Mutating a minibinder against a Fido domain-containing protein

The starting design is a 93-residue minibinder that rests mainly by its fifth helix on a largely helical target, a Fido domain-containing protein from Pseudomonadota. All structures and binding effects described here are computed, not measured.

Target sequence: MTIKSITNDLYETAAQYCVSLAKNHAFLDGNKRTAADCMLTFLVVNHIEPTMTSEQLFEWTLQIAISEIERHDLAQLLRTHSKPN

Starting binder sequence: SPSKLLFAAALALLQAPLGGKAAPAEYYGDDARIILMFRRMVPAVLKSPKPSKEQEELVREYREKGVSESDIDTIVRAARLIVKHSPALAKLQ

This is the structural model for those sequences.
């Protein structure tokens, strides 16, 4: 079974971008900011409008970077803080 | 997929105007076009979060280069979200 068949959910995919980029040591400075911005852009491209506050976004991105929450936790947060666009 | 790499590259390049460091756009070939569009739109939205002549001129230029209305809308919406959250995200290392 591939990751694709498990994670066809757009929110799980957006969260995976954040996890992967926030922990990617190959980026220059700003990998956490890049992770958050990429996650939001992916949602917008897929016609999902994020509604979280900037403080929530900061906290969730930091929590992912330090493994305080996991991909699925972030996906659930995105799902409850987004609306169709 | 190519869309994933493109958006990651665009965001890395946008970090330079927001205090981050980015690779030059010409390293991305055809993807450089979309990256440059994000790179130009973000500063324009920083100057004026509401529609402005500078933003309208960029949109016109994108149309002349053959960018679809859907892609233009995506670029503008993403730029506005990036700018909206930028002060808080600047606190991240």
């Amino acid at each position: 079974m591939t990751i694709k068949s498990i994670t066809n959910d757009l929110y799980e995919t957006a969260a995976q971008y954040c996890v992967s980029l926030a922990k990617n040591h190959a980026f220059l400075d700003g990998n956490k900011r890049t992770a958050a911005d990429c996650m939001l852009t992916f949602l917008v491209v897929n016609h999902i409008e994020p509604t979280m506050t900037s403080e929530q976004l900061f906290e969730w991105t930091l929590q992912i970077a330090i493994s305080e929450i996991e991909r699925h936790d972030l996906a659930q947060l995105l799902r409850t803080h987004s609306k169709p666009n | 997929s190519p869309s994933k790499l493109l958006f990651a590259a665009a965001l890395a390049l946008l970090q330079a105007p927001l205090g981050g460091k980015a690779a030059p756009a010409e390293y991305y070939g055809d993807d450089a076009r979309i990256i440059l569009m994000f790179r130009r739109m973000v500063p324009a939205v920083l100057k004026s979060p509401k529609p402005s002549k500078e933003q309208e001129e960029l949109v016109r230029e994108y149309r002349e280069k053959g960018v679809s209305e859907s892609d233009i809308d995506t670029i503008v919406r993403a730029a506005r979200l990036i700018v909206k959250h930028s002060p808080a995200l600047a606190k991240l290392q």

Along that helix, binder Thr74, Arg77, Leu81 and Ile82 cover target Val44, Val45, Pro50 and Asp37, while His85 hydrogen-bonds to target Ser54. Binder Leu89, Lys91 and Leu92 continue toward target Leu57 and Phe58. In helix 1, binder Ala12 touches target Phe27. Each mutant is compared with the parent sequence, the best design up to that point, and mutations always refer to the binder.

L92K changes a leucine in the binder's end loop that lies against target Lys32, Phe58, Thr61 and Leu62. Predicted affinity decreases sharply, and the mutant cannot be placed reliably on the target. Lysine probably brings an unwelcome charge to a mostly nonpolar patch, close to the positive Lys32.

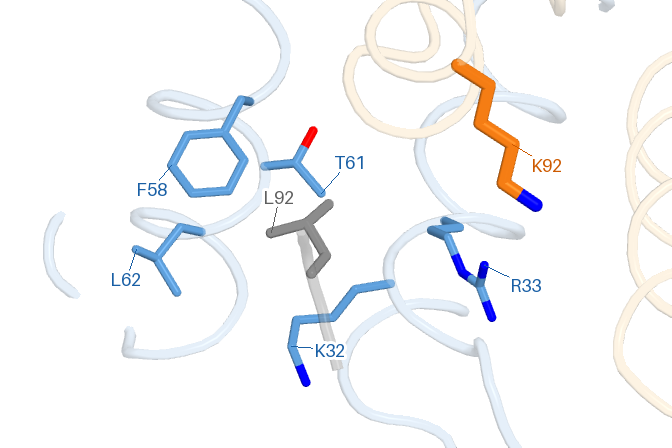
L92K overlaid on the parent's pose, with the old side chain gray, the new one orange, and target Lys32, Phe58, Thr61 and Leu62 blue. Dashes in these pictures mark polar contacts in a single prediction; the discussion ignores those that don't recur across predictions.

P2A/A10L/I35A replaces three residues with no consistent target contact. The mutant ranks better and becomes the parent sequence. Leu10 reaches target Cys38, Ala2 grazes Val45 and Asn46, and Ala35 makes no lasting contact. Binder Leu5 and Leu13 also meet target Val45 and Asp37, so closer engagement of helix 1 may explain the gain, though no single mutation can be credited.

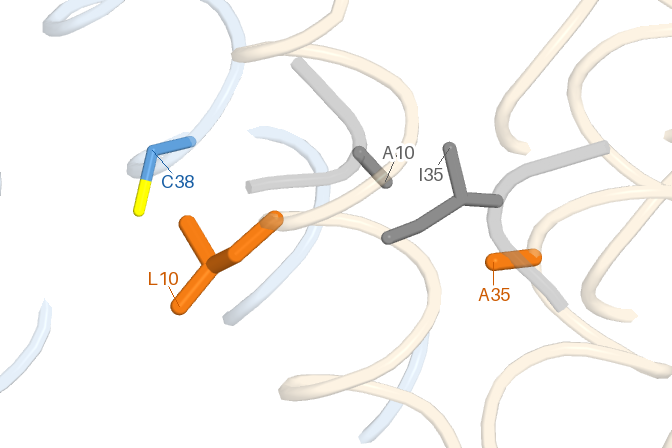
A10L and I35A, shown with target Cys38.

P24A/A88E alters a helix 2 proline that makes no regular contact and an alanine touching target Ser54. Predicted affinity increases, and both mutations are kept. Glu88 extends across target Ser54, Glu55 and Phe58, despite sharing Glu55's charge, while Ala24 stays off the interface. Binder Phe7 gains target Tyr17, Cys38 and Phe42 as Leu5, Leu6 and Leu13 lose contacts. The longer side chain at 88 may help, but its effect is not isolated.

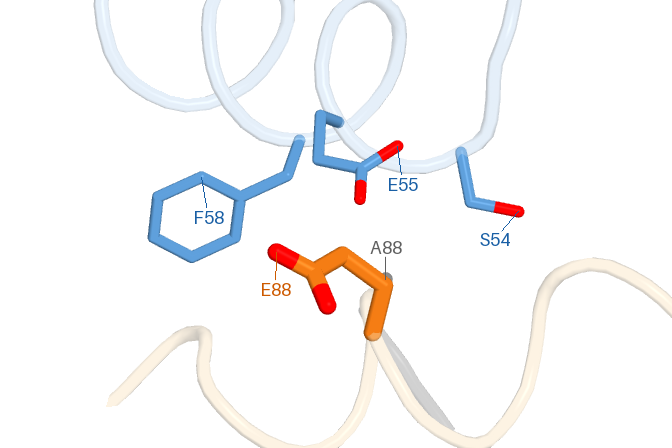
A88E beside target Ser54, Glu55 and Phe58.

L14E replaces a helix 1 leucine with no persistent target partner. It is predicted to diminish binding and is dropped. Glu14 touches target Phe27 and hydrogen-bonds to Thr34, but the binder moves and its Phe7 loses its contacts. The new bond apparently does not repay the lost nonpolar packing.

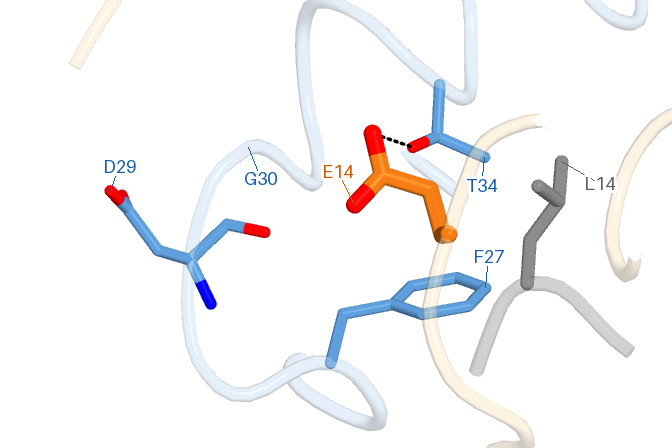
L14E near target Phe27, Asp29, Gly30 and Thr34.

L81E changes the leucine resting on target Pro50. This mutant ranks far worse, with no dependable bound arrangement. A carboxylate here would probably have to shed water among nonpolar side chains such as target Leu40 and Val44.

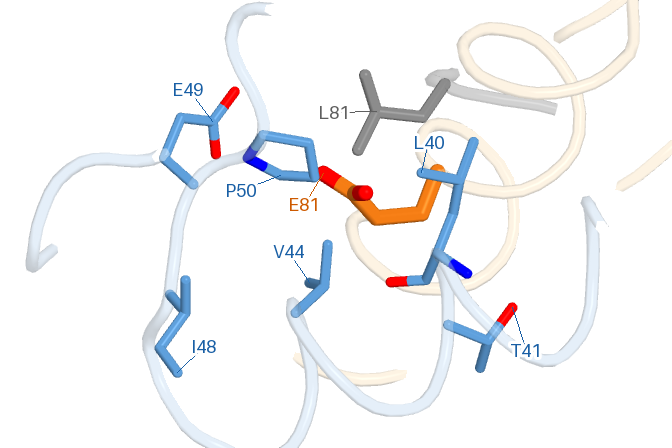
L81E overlaid on the parent's pose, with target Leu40, Val44, Glu49 and Pro50.

A90D/L92Y/Q93Y changes Leu92, on the target's Phe58 patch, along with Ala90 and Gln93, which brush target Arg33 and Lys32. Predicted affinity is much lower, and the complex becomes uncertain. Tyrosine may be too bulky for the leucine's place, although either other mutation could be responsible.

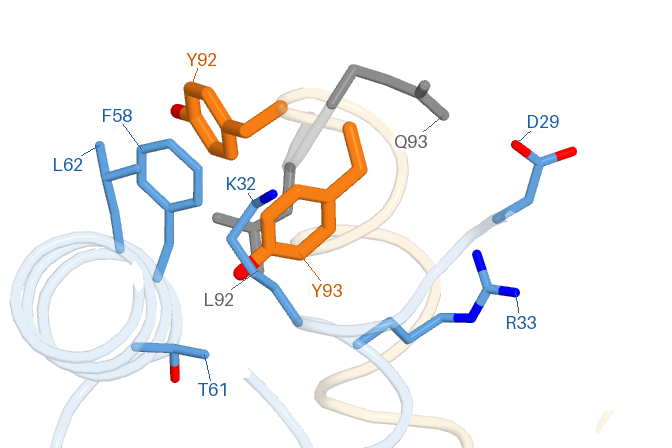
L92Y and Q93Y with target Lys32, Arg33, Phe58, Thr61 and Leu62.

L11D replaces a helix 1 leucine in contact with target Leu21. Predicted affinity decreases greatly. Asp11 finds no stable partner, and binder Phe7 loses its contacts while Leu6 takes over target Tyr17 and Phe42. A short, charged side chain seems a poor substitute in a leucine-to-leucine contact.

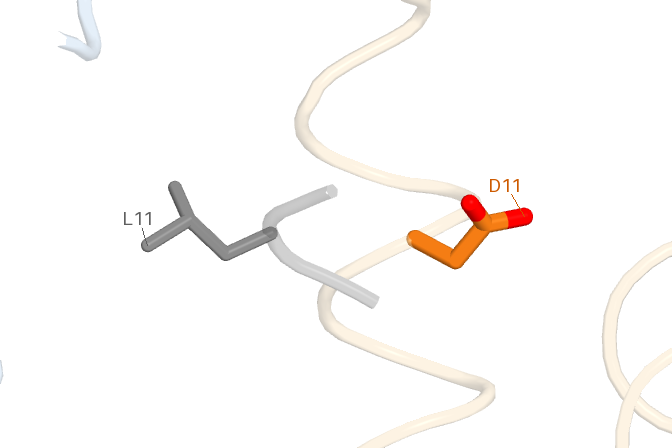
L11D, with the parent binder overlaid on the new pose and no target residue near enough to draw.

T74V alters a threonine lying against target Val44 and Val45. Predicted affinity is essentially unchanged, so the parent stays. Val74 retains only Val45. The two side chains are similar in shape, and the threonine hydroxyl appears to matter little.

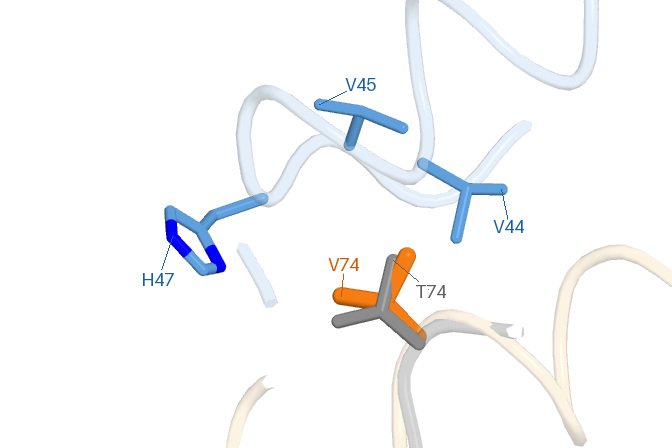
T74V beside target Val44, Val45 and His47.

K4Y/R77E changes a lysine that skims target Tyr17 and an arginine now only loosely touching target Val44 and Asn85. The pair is predicted to diminish binding substantially. The binder repositions, with Tyr4 making no steady contact and Glu77 lying against Val44. Repulsion from nearby target Glu49 is plausible, but the two mutations cannot be separated.

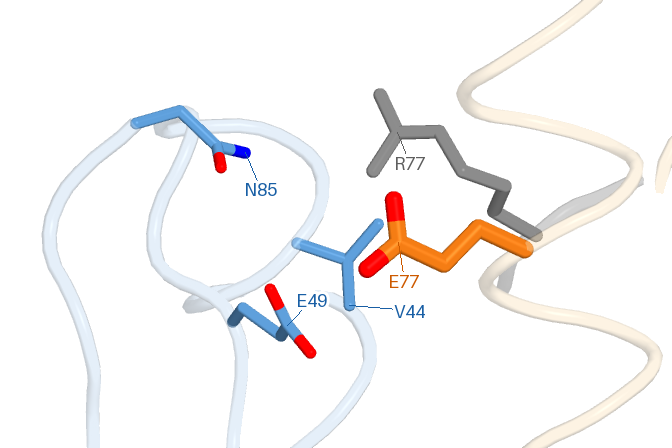
R77E with target Val44, Glu49 and Asn85.

E88V replaces the glutamate spanning target Ser54, Glu55 and Phe58. The mutant ranks about level with the parent and is not adopted. Val88 touches the same residues without the clash of charges, while helix 1 trades its Phe7 contacts for ones through Leu5, Leu6 and Leu10. Position 88 seems to need no particular charge.

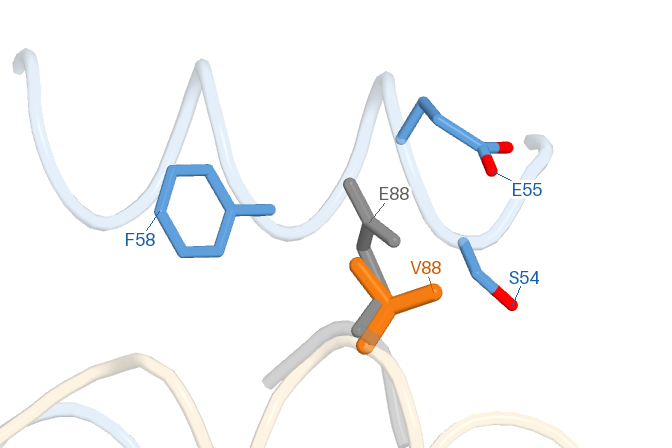
E88V against target Ser54, Glu55 and Phe58.

S3W/L11F/L89W enlarges three residues: Ser3, at the fringe of target Val45 and Asn46; Leu11, on target Leu21; and Leu89, against target Arg33, Ala36 and Leu57. Predicted affinity is far lower, and no trustworthy placement emerges. Crowding by Trp89 is a reasonable suspect, though the other two may contribute.

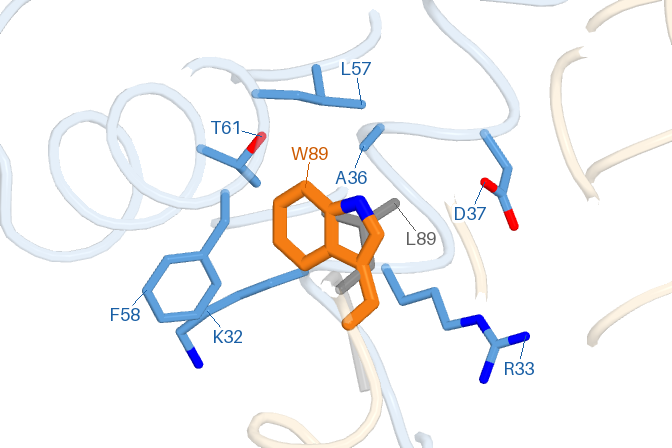
L89W among target Arg33, Ala36, Leu57 and Phe58.

P43A/R77W/L81I changes a noncontacting proline in helix 3, the arginine lightly touching target Val44 and Asn85, and the leucine on target Pro50. The combination is predicted to boost binding and becomes the parent sequence. Trp77 spreads over target Val44, His47, Ile48, Glu49 and Asn85, Ile81 meets Leu40, Val44 and Pro50, and Ala43 remains off the interface. In helix 1, Leu6 and Leu13 regain contacts as Phe7 withdraws. Broader nonpolar coverage around target Val44 is a likely reason, with the individual shares unknown.

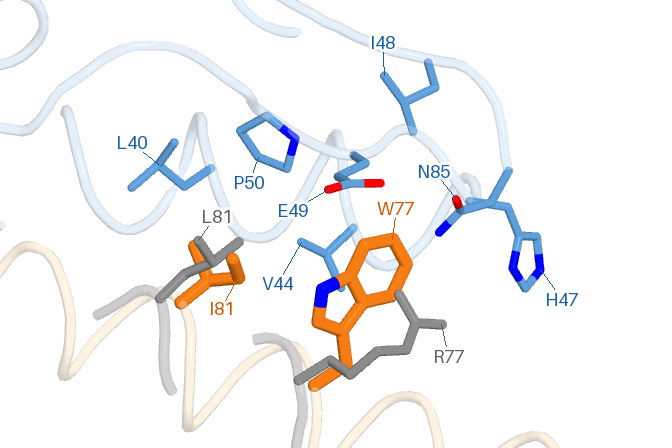
R77W and L81I with target Leu40, Val44, His47, Ile48, Glu49, Pro50 and Asn85.

L6W replaces the leucine touching target Phe42 and Val45. Predicted affinity is higher, and the mutation is carried forward. Trp6 keeps those neighbors, adds target Tyr17, Cys38 and Thr41, and hydrogen-bonds to Tyr17. Binder Leu10 and Ile81 give up some contacts, but the indole, a broad ring with a hydrogen-bond donor, apparently more than compensates.

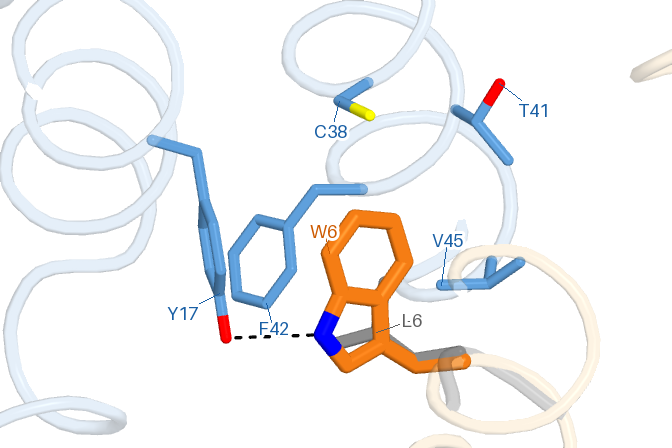
L6W among target Tyr17, Cys38, Thr41, Phe42 and Val45.

L92Q returns to the leucine against target Lys32, Phe58, Thr61 and Leu62. The mutant ranks much worse, and its position on the target is unresolved. Because neutral glutamine fares as poorly as lysine, the loss of leucine's nonpolar fit explains both results better than charge alone.

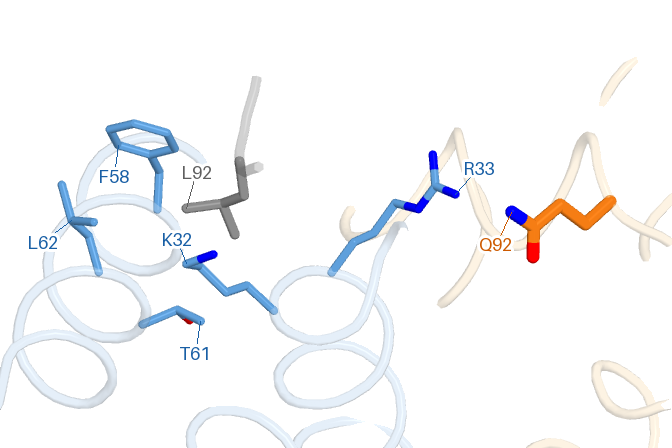
L92Q overlaid on the parent's pose, with target Lys32, Phe58, Thr61 and Leu62.

L5E/L13F/E88Q changes Leu5, on target Val45; Leu13, on target Asp37, Cys38 and Thr41; and Glu88, on target Ser54, Glu55 and Phe58. Predicted affinity decreases steeply. The binder settles differently, Glu5 and Phe13 lose hold of the target, and Trp6 parts from target Tyr17 and Cys38. Gln88 keeps its neighbors and valine was tolerated there, so suspicion falls on the helix 1 mutations.

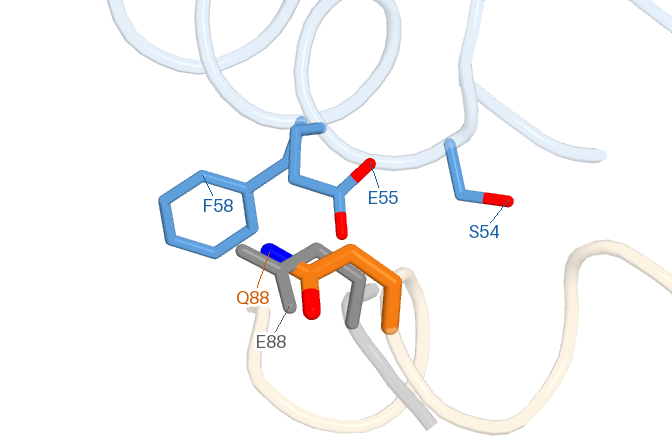
E88Q beside target Ser54, Glu55 and Phe58.

A9F/L14F replaces an alanine just reaching target Thr41 and a leucine glancing off target Leu21 and Thr34. Predicted affinity holds about steady, and the parent is retained. Phe9 meets target Val45 and Phe14 sits more firmly on Leu21 and Thr34, but binder Leu5 loses Val45. The added bulk may largely redistribute the packing.

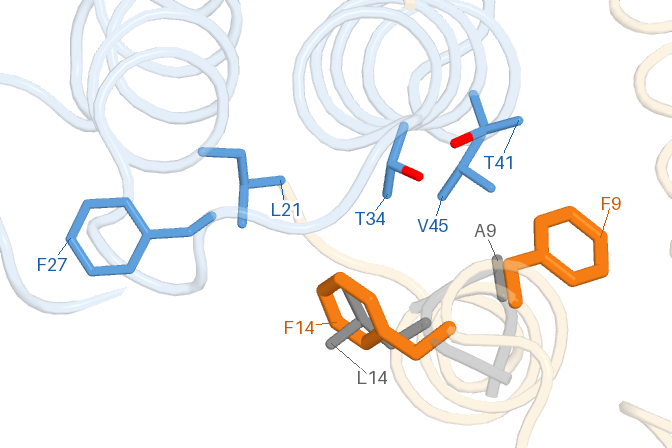
A9F and L14F with target Leu21, Phe27, Thr34, Thr41 and Val45.

A2L enlarges an alanine at the edge of target Val45 and Asn46. The ranking hardly moves, and the mutation is left out. Leu2 reaches target Phe42 and binder Ile81 regains target Val44, while Ile82 loses target Asp37, changes that may roughly cancel.

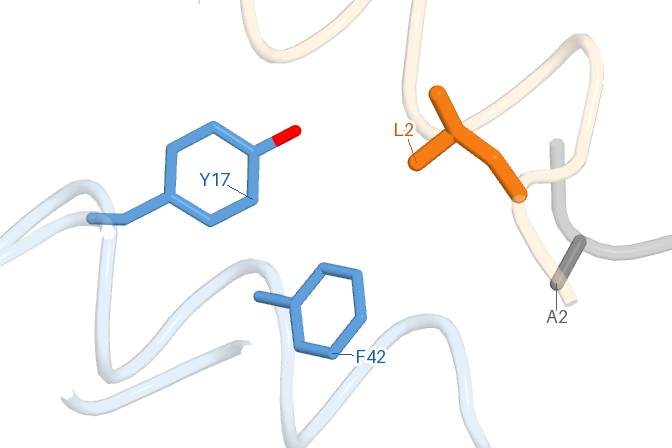
A2L near target Tyr17 and Phe42, with the parent binder overlaid on the new pose.

The best design overall is the L6W mutant, which carries P2A/L6W/A10L/P24A/I35A/P43A/R77W/L81I/A88E. It ranks far better than the starting design, and its interface is predicted with confidence.

Final binder sequence: SASKLWFAALLALLQAPLGGKAAAAEYYGDDARIALMFRRMVAAVLKSPKPSKEQEELVREYREKGVSESDIDTIVWAARIIVKHSPELAKLQ

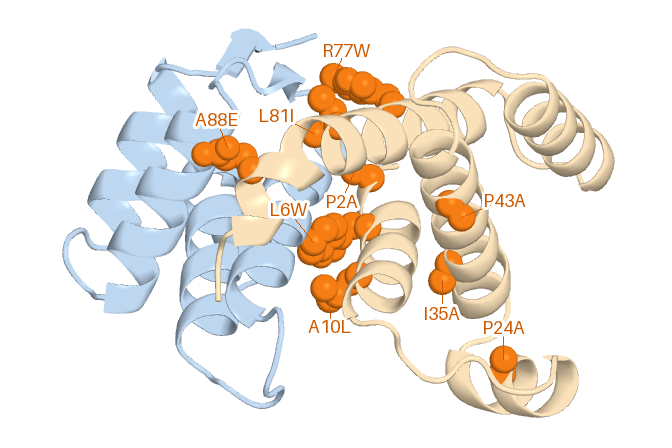
The final complex, with the target pale blue, the binder pale orange, and side chains that differ from the start as orange spheres.

The predictions favor a binder that engages this target with both helix 1 and helix 5. In helix 1, they favor tryptophan at 6, covering target Cys38, Thr41, Phe42 and Val45 and hydrogen-bonding to Tyr17, with leucines retained at 5, 11 and 13. In helix 5, they favor Trp77 together with aliphatic Ile81 near target Val44 and Leu40. The final interface also keeps binder Ile82 on target Asp37, His85 bonded to Ser54 and Lys91 on Phe58, none of them tested by mutation, and Leu89 against target Ala36 and Leu57. Just beyond the helix, leucine is the preferred residue at 92, on the target's Phe58 and Leu62 patch.

Binder positions 2, 74 and 88 tolerate some variation, and phenylalanines at 9 and 14 bring no net gain. The predictions argue against acidic residues at 11, 14 and 81 and polar or charged ones at 92. Less certainly, since they appear only in combinations, they also disfavor glutamate at 5 or 77 and aromatic rings at 13, 89 or 92.